Researcher: The target is a WYL domain-containing protein from Methanoculleus.

Target sequence: MSLNLPDTWVKAAVEHVVVQILYRTPEGEIISREVEPDAIAFKGENVASLTGYAHADRALLQCFRPEQIIGFSPTGRQFRPPSGGKWEDLRPLYNSRGLAGRDW

Starting minibinder: HLTLAEQIAILVAIVDRLNPSGKVSKDLLIQLQLIIDELYDARDDPNATEGEIQRLLSEFAEVQRQAEAEVRQ

The predicted pose of the binder on its target:
Amino acid sequence: MSLNLPDTWVKAAVEHVVVQILYRTPEGEIISREVEPDAIAFKGENVASLTGYAHADRALLQCFRPEQIIGFSPTGRQFRPPSGGKWEDLRPLYNSRGLAGRDW
Amino acid sequence: HLTLAEQIAILVAIVDRLNPSGKVSKDLLIQLQLIIDELYDARDDPNATEGEIQRLLSEFAEVQRQAEAEVRQ
Repeated sequence: MSLNLPDTWVKAAVEHVVVQILYRTPEGEIISREVEPDAIAFKGENVASLTGYAHADRALLQCFRPEQIIGFSPTGRQFRPPSGGKWEDLRPLYNSRGLAGRDW
Repeated sequence: HLTLAEQIAILVAIVDRLNPSGKVSKDLLIQLQLIIDELYDARDDPNATEGEIQRLLSEFAEVQRQAEAEVRQ
């Protein structure tokens, strides 16, 4: 049984794992990208955005609604976290949900 | 004469320009994208009101003003 999408995003951000995302645009196009997860934005209690940087171009912020992501695959590669990254804000959630050592 | 879809395309293009600059804070870029997401929802919602759409467009313009100021720093 794999982790839910928000937990997988938190785990990837804190562990600095490059992930491959398959997502559907609002126009219905299906796109694949490698992403460096960094943040989650909330609206109330709901996840509003899963946020990271394009692995191929780290200047590009990528934001995904959870419902846009139709495929998620952790790669075997890690990335160097940016200084001042928002992923540090995810550590309490990572710890409280016991994500260390969990399977993807 | 602009449809909501055409207005959204303009806003997407604005974010596409601001995003790679490297000068705009993550929080502002995320806010801009969240507003675009709400406008996409309004596009697809037959019950969406023009008042809510105008509020979202006004909010985008205010956040954009802040982001453009960061680009000029």

Modeller: Every structure and binding effect here is computed, not measured.

Researcher: The first variant is D37F, in the binder's second helix, where D37 rests against target R65. What happens?

Modeller: It is predicted to strengthen binding and becomes the current lead. F37 keeps the contact with target R65 and also reaches C63 and F64. A flat ring, which can lie along an arginine side chain, probably suits this surface better than a short carboxylate.

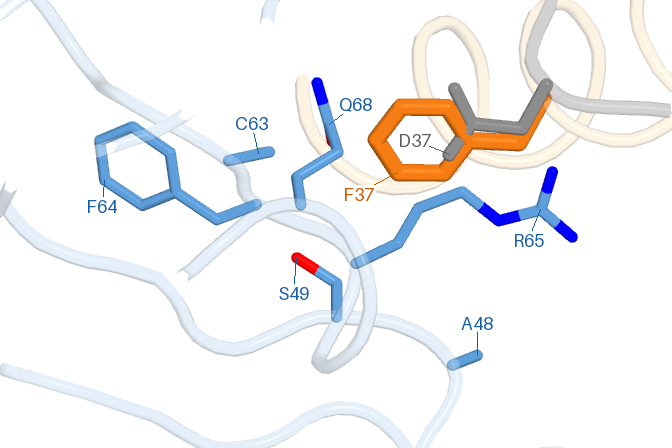
D37F near target C63, F64 and R65, with the old side chain gray, the new one orange and target residues blue. In every panel, a dashed line is a polar contact in that particular model; the discussion ignores those that don't recur across predictions.

Researcher: Further along that helix, binder R43 only grazes target P26. What about R43V?

Modeller: Binding is predicted to weaken, so R43 stays. V43 has no lasting contact with the target. So small a change in contact explains little; valine's poor fit to helices may contribute.

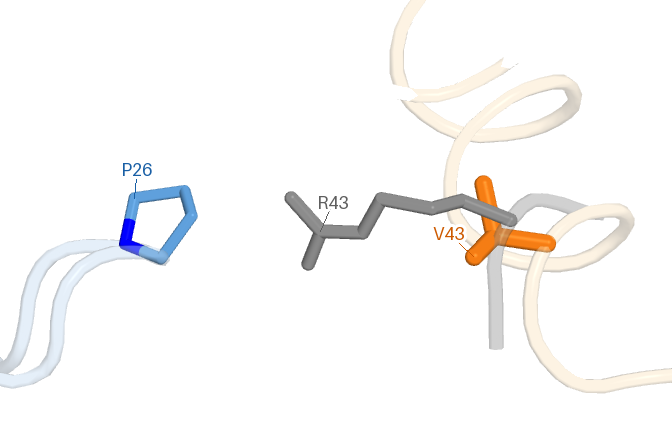
R43V beside target P26.

Researcher: In the second helix, binder K26 forms a salt bridge with target D38, lies against Y53 and K86, and hydrogen-bonds to the G84 backbone. Binder E38 pairs with target K43. How does K26R+E38N fare?

Modeller: The pair is predicted to weaken binding greatly and is dropped. R26 keeps the salt bridge and hydrogen-bonds to target Y53, but puts its positive charge near target K86. N38 loses the bridge to target K43 and merely brushes R65, while binder L34 leaves target A48. Repulsion and the lost contacts could both contribute.

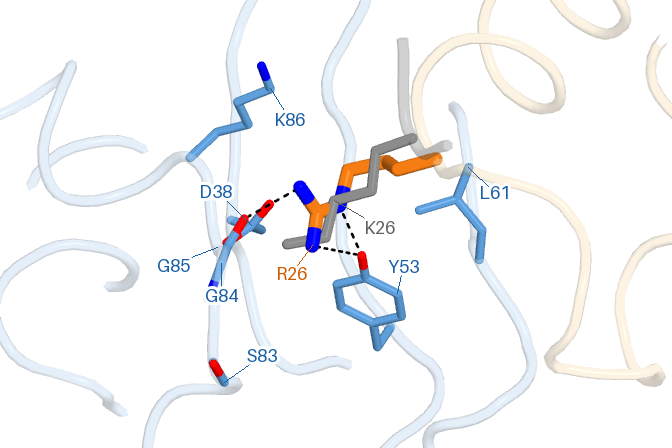
K26R among target D38, Y53, G84 and K86.

Researcher: K26V+L29F changes that same lysine along with binder L29, which touches target L61 from one turn away. What is the result?

Modeller: This variant is predicted to strengthen binding, and both substitutions join the current lead. V26 gives up lysine's polar bonds and sits against target L61 and K86. F29 spreads across target T51, L61, Q62 and C63, and binder D27 now leans on target K86. The ring's broader coverage of the strands is a plausible reason, though the two effects are not separated.

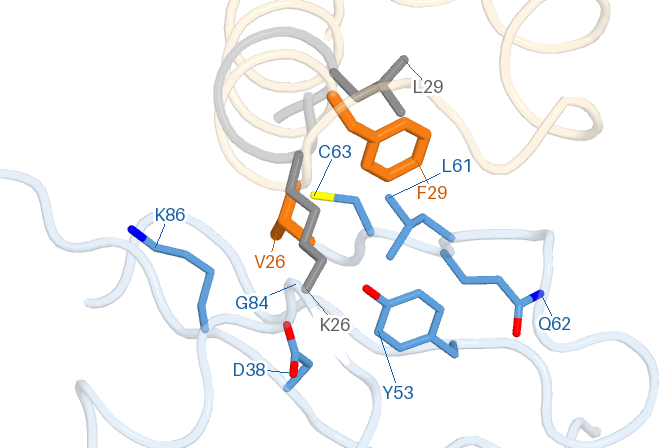
K26V+L29F with target L61, Q62, C63 and K86.

Researcher: What if F29I+I30R replaces that ring and its neighbour, binder I30, which rests on target T51?

Modeller: Binding is predicted to weaken sharply, so neither is kept. The binder cannot be placed reliably on the target, leaving no new contacts to describe. Removing the ring while pushing a charge into a packed region may be too disruptive.

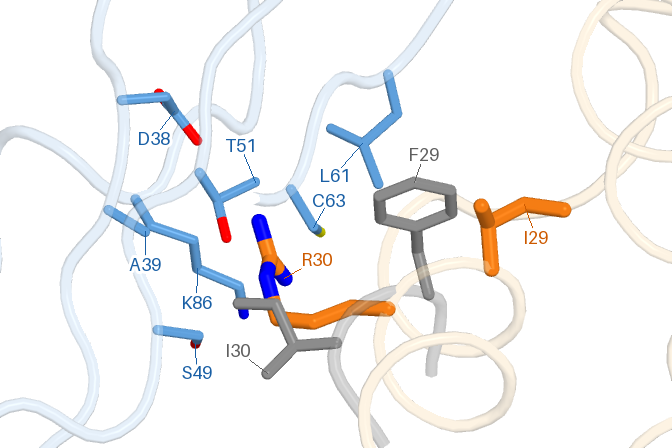
F29I+I30R near target T51, L61 and C63.

Researcher: Also in the second helix, binder L34 touches target A48, and binder Y40 touches target P26. What does L34V+Y40E do?

Modeller: Predicted binding is essentially unchanged, and the current lead stays. V34 still reaches target A48. E40 trades the proline contact for a salt bridge with target R65, which also gains a hydrogen bond from the backbone of binder F37. Gains and losses may cancel.

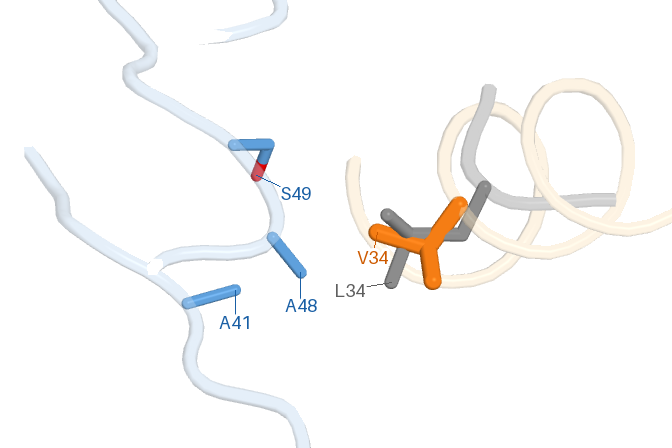
L34V beside target A41, A48 and S49.

Researcher: In the first helix, binder N19 lies against target L60 and L61 and hydrogen-bonds to the L61 backbone. In the second, binder Q33 touches target C63. And N19Q+Q33K?

Modeller: Together they are predicted to weaken binding and are set aside. K33 still meets target C63. Q19 retains the hydrogen bond and the contact with target L60 but no longer packs against L61, and binder P20 comes away from target L60. The longer amide may fit less snugly, although the new charge at 33 could also matter.

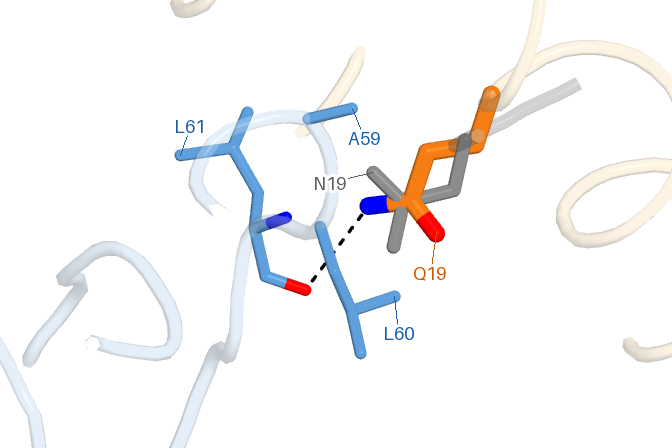
N19Q with target A59, L60 and L61.

Researcher: Binder F37 covers target C63, F64 and R65. How does F37H compare?

Modeller: It is predicted to leave binding about the same, so F37 remains. H37 touches only target R65. This suggests that a ring against the arginine matters more than the additional contacts with target C63 and F64.

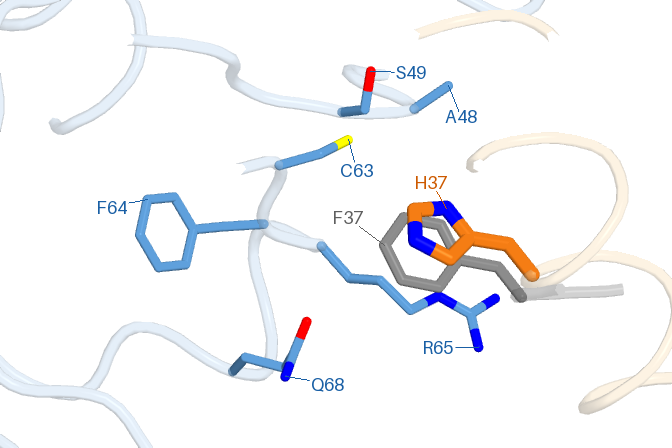
F37H near target C63, F64 and R65.

Researcher: F37L+Y40W alters that position again, along with the binder tyrosine resting on target P26. What follows?

Modeller: The variant is predicted to weaken binding severely and is discarded. No dependable bound arrangement emerges, so contacts cannot explain it. Leucine lacks a flat ring and tryptophan adds bulk a turn away; either might be responsible.

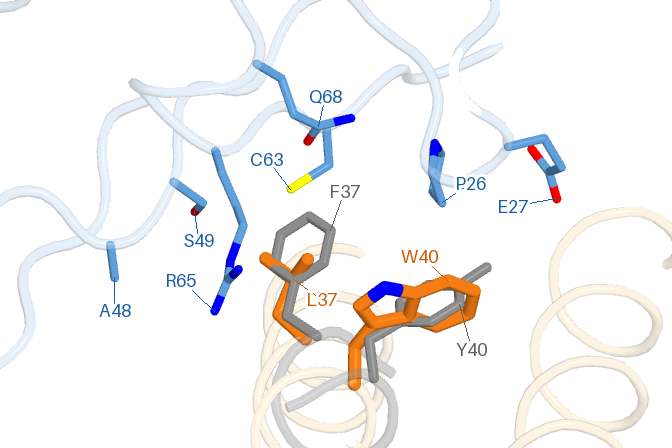
F37L+Y40W with target P26, C63 and R65.

Researcher: Binder G22, in the loop between these helices, skims target A59, while binder V26 contacts target L61 and K86. What about G22W+V26Y?

Modeller: Binding is predicted to weaken, and the current lead holds. W22 reaches target L61. Y26 hydrogen-bonds to target D38 and lies against it and A39, T51, Y53, L61 and K86, while binder K23 gains target Y53. However, binder F29 loses target T51 and Q62, and binder D27 stops packing against target K86. The large rings seem to gain contacts at the expense of more useful ones.

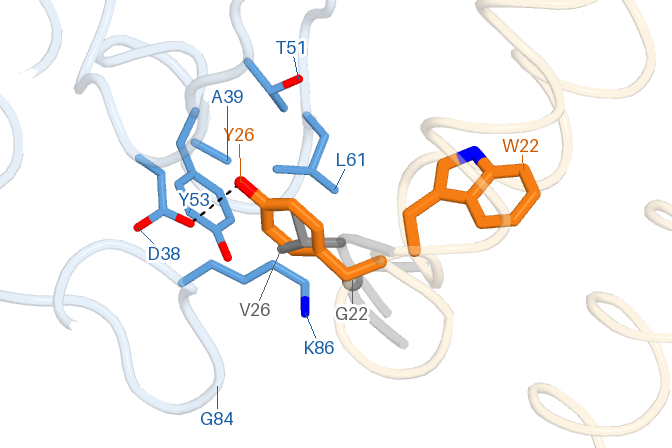
G22W+V26Y among target D38, T51, Y53, L61 and K86.

Researcher: Binder P20, in the first helix, rests on target L60, and binder E38 has no stable partner in the current lead. How does P20S+E38D turn out?

Modeller: It is predicted to strengthen binding, making this the current lead. S20 hardly meets target L60, but binder D38 forms a salt bridge with target K43. The shorter acid may hold its charge in a better position, though replacing proline could also help by relaxing the backbone.

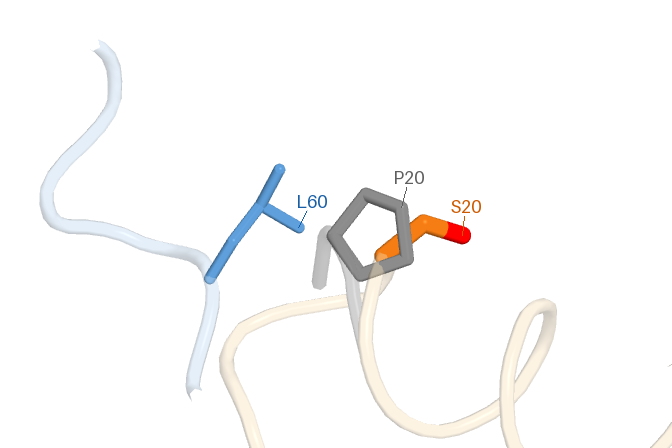
P20S beside target L60.

Researcher: N19S+F37N changes the binder's asparagine on target L60 and L61 and its ring on target C63, F64 and R65. What is predicted?

Modeller: These substitutions are predicted to weaken binding greatly, and neither carries forward. S19 keeps the hydrogen bond to the target L61 backbone but loses the packing, and N37 contacts only target R65. Histidine was tolerated with that same contact, so the cost probably comes from losing the ring, shrinking residue 19, or both.

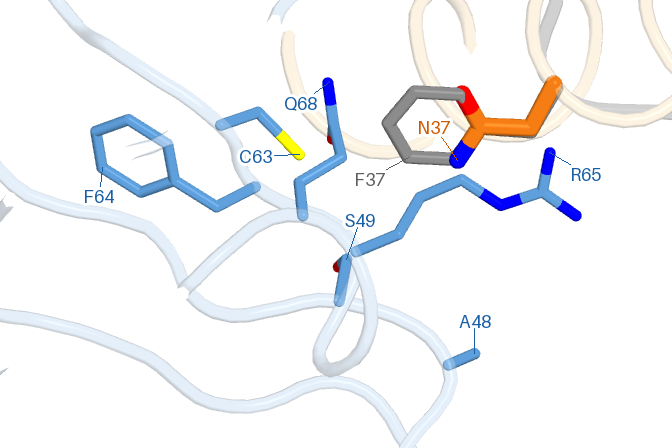
F37N near target C63, F64 and R65.

Researcher: What about N19M alone, given the asparagine's packing and its hydrogen bond to target L61?

Modeller: Methionine is predicted to weaken binding, so N19 stays. M19 only brushes target L61, and its side chain cannot supply the hydrogen bond. Despite the neighbouring leucines, this site appears to prefer a compact polar group that both packs and bonds to the backbone.

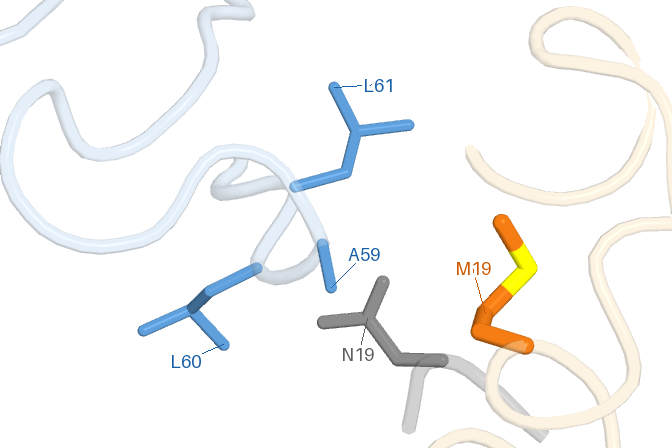
N19M with target A59, L60 and L61.

Researcher: Binder D27 lies against target K86 in a salt bridge, and binder F29 spans target T51, L61, Q62 and C63. What does D27I+F29L give?

Modeller: Binding is predicted to weaken substantially, and the pair is dropped. I27 still touches target K86 but cannot pair with its charge, while L29 reaches only target L61. Both losses are likely contributors.

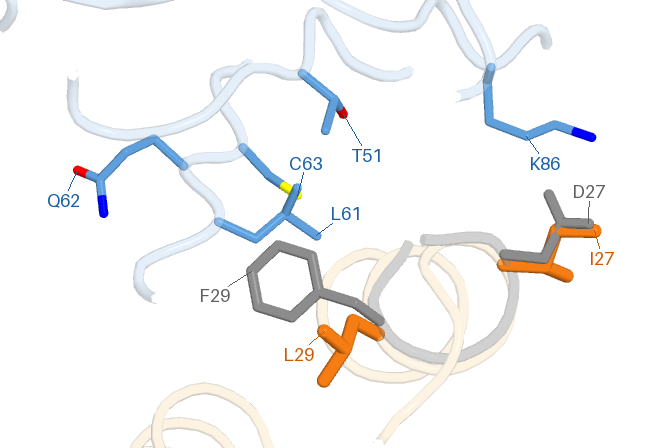
D27I+F29L with target T51, L61, Q62, C63 and K86.

Researcher: And F29L+L34I, which leaves binder D27 in place and instead changes the leucine on target A48?

Modeller: This too is predicted to weaken binding by a wide margin, leaving the current lead intact. I34 touches target A48 and S49, but L29 again contacts only target L61. Packing also disappears between binder N19 and target L60, and between binder D27 and target K86. The shared F29L points to the ring's importance, without isolating it.

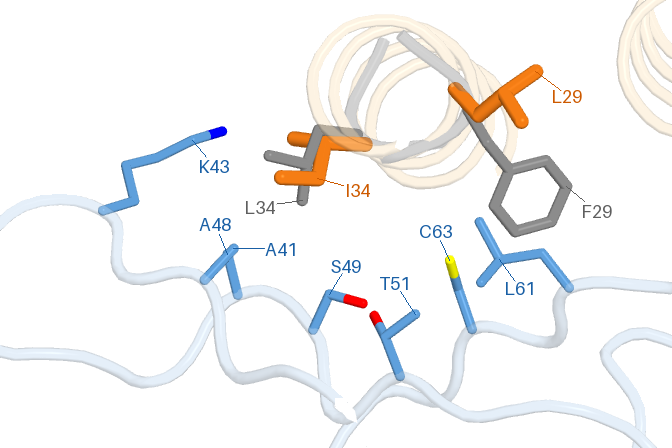
F29L+L34I near target A48, S49, T51, L61 and C63.

Researcher: G22L+L34Y replaces the binder's loop glycine, which grazes target A59, and that same leucine on target A48. How does it fare?

Modeller: It is predicted to weaken binding markedly and is not kept. L22 settles against target A59 and Y34 stays on target A48, but the salt bridge from binder D38 to target K43 is lost. Tyrosine may crowd that nearby pair, or the loop may need glycine's flexibility.

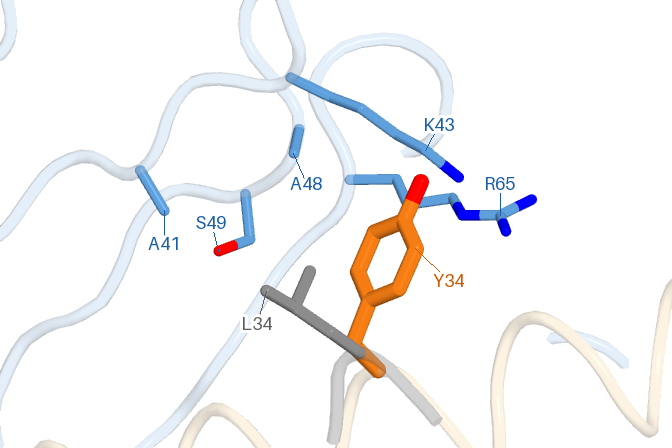
L34Y among target K43, A48, S49 and R65.

Researcher: With binder F37 on target C63, F64 and R65, and binder Y40 on target P26, what does F37Y+Y40Q do?

Modeller: Binding is predicted to hold roughly steady, so the current lead stands. Y37 lies against target C63 and R65 and hydrogen-bonds to the C63 backbone. Q40 just skims target R65, and binder F29 loses target Q62. Another ring seems acceptable at 37, and the contact with target P26 may be dispensable or compensated.

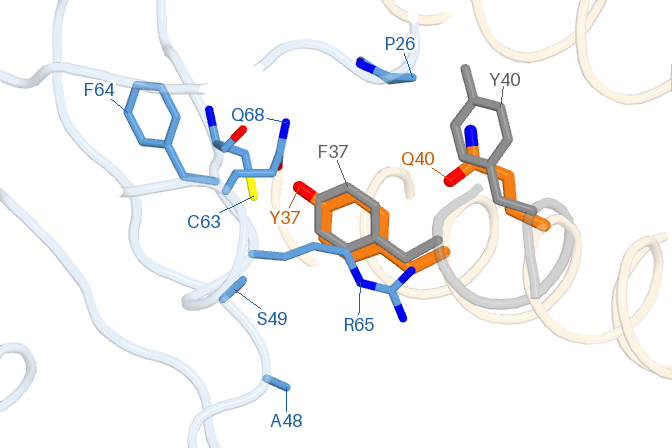
F37Y+Y40Q with target P26, C63, F64 and R65.

Researcher: Binder D27 and D41, far apart on the second helix, form salt bridges with target K86 and R65 respectively. What about D27W+D41Y?

Modeller: The combination is predicted to weaken binding heavily, so both aspartates stay. The binder's placement is too uncertain to assign contacts. Exchanging both acids for bulky neutral rings plausibly removes charge pairs that help orient the helix.

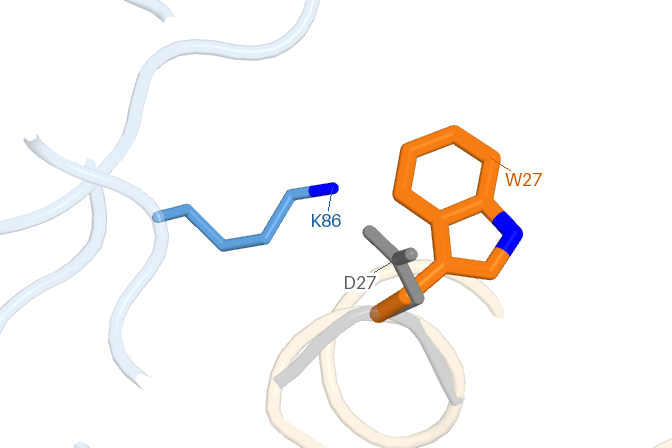
D27W beside target K86, with the variant laid onto the earlier design's pose.

Researcher: Which design comes out best overall?

Modeller: The current lead, carrying P20S+K26V+L29F+D37F+E38D. Together these are predicted to strengthen binding greatly over the starting design, and the interface is modelled with confidence.

Final sequence: HLTLAEQIAILVAIVDRLNSSGKVSVDLFIQLQLIIFDLYDARDDPNATEGEIQRLLSEFAEVQRQAEAEVRQ

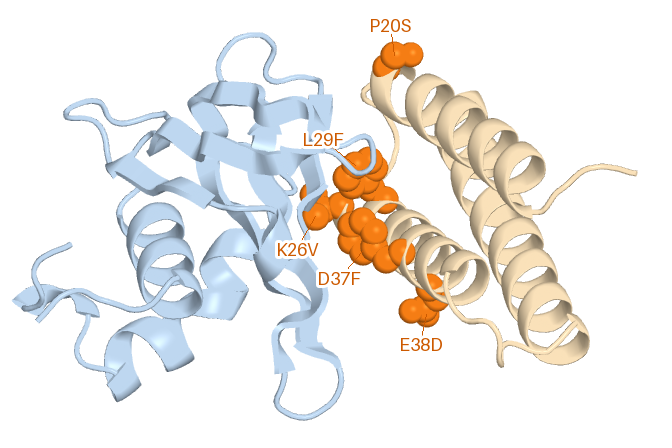
The final complex, with the target pale blue, the binder pale orange and side chains that differ from the start as orange spheres.

Researcher: What does this target want from a binder?

Modeller: The predictions favor a helix presenting two rings to the target. Binder position 29 does best with phenylalanine across target T51, L61, Q62 and C63. Binder position 37 suits a ring against target R65, with histidine comparable to phenylalanine and tyrosine tolerated alongside Y40Q. Binder V26, I30, Q33 and L34 complete the packing, while N19 supplies a compact amide that bonds to the target L61 backbone.

Around this core, they favor aspartates at binder positions 27, 38 and 41, facing target K86, K43 and R65 respectively. Binder position 40 seems more forgiving, accepting glutamate or glutamine in the pairs tried.

They disfavor methionine at binder 19 and valine at 43. Paired substitutions, where blame is less certain, also warn against aliphatic residues at 29 or 37, a charge at 30, bulky groups at 22, 26 or 34, and removing the acids. Extra contacts are not expected to help when they displace the central ring or break a salt bridge.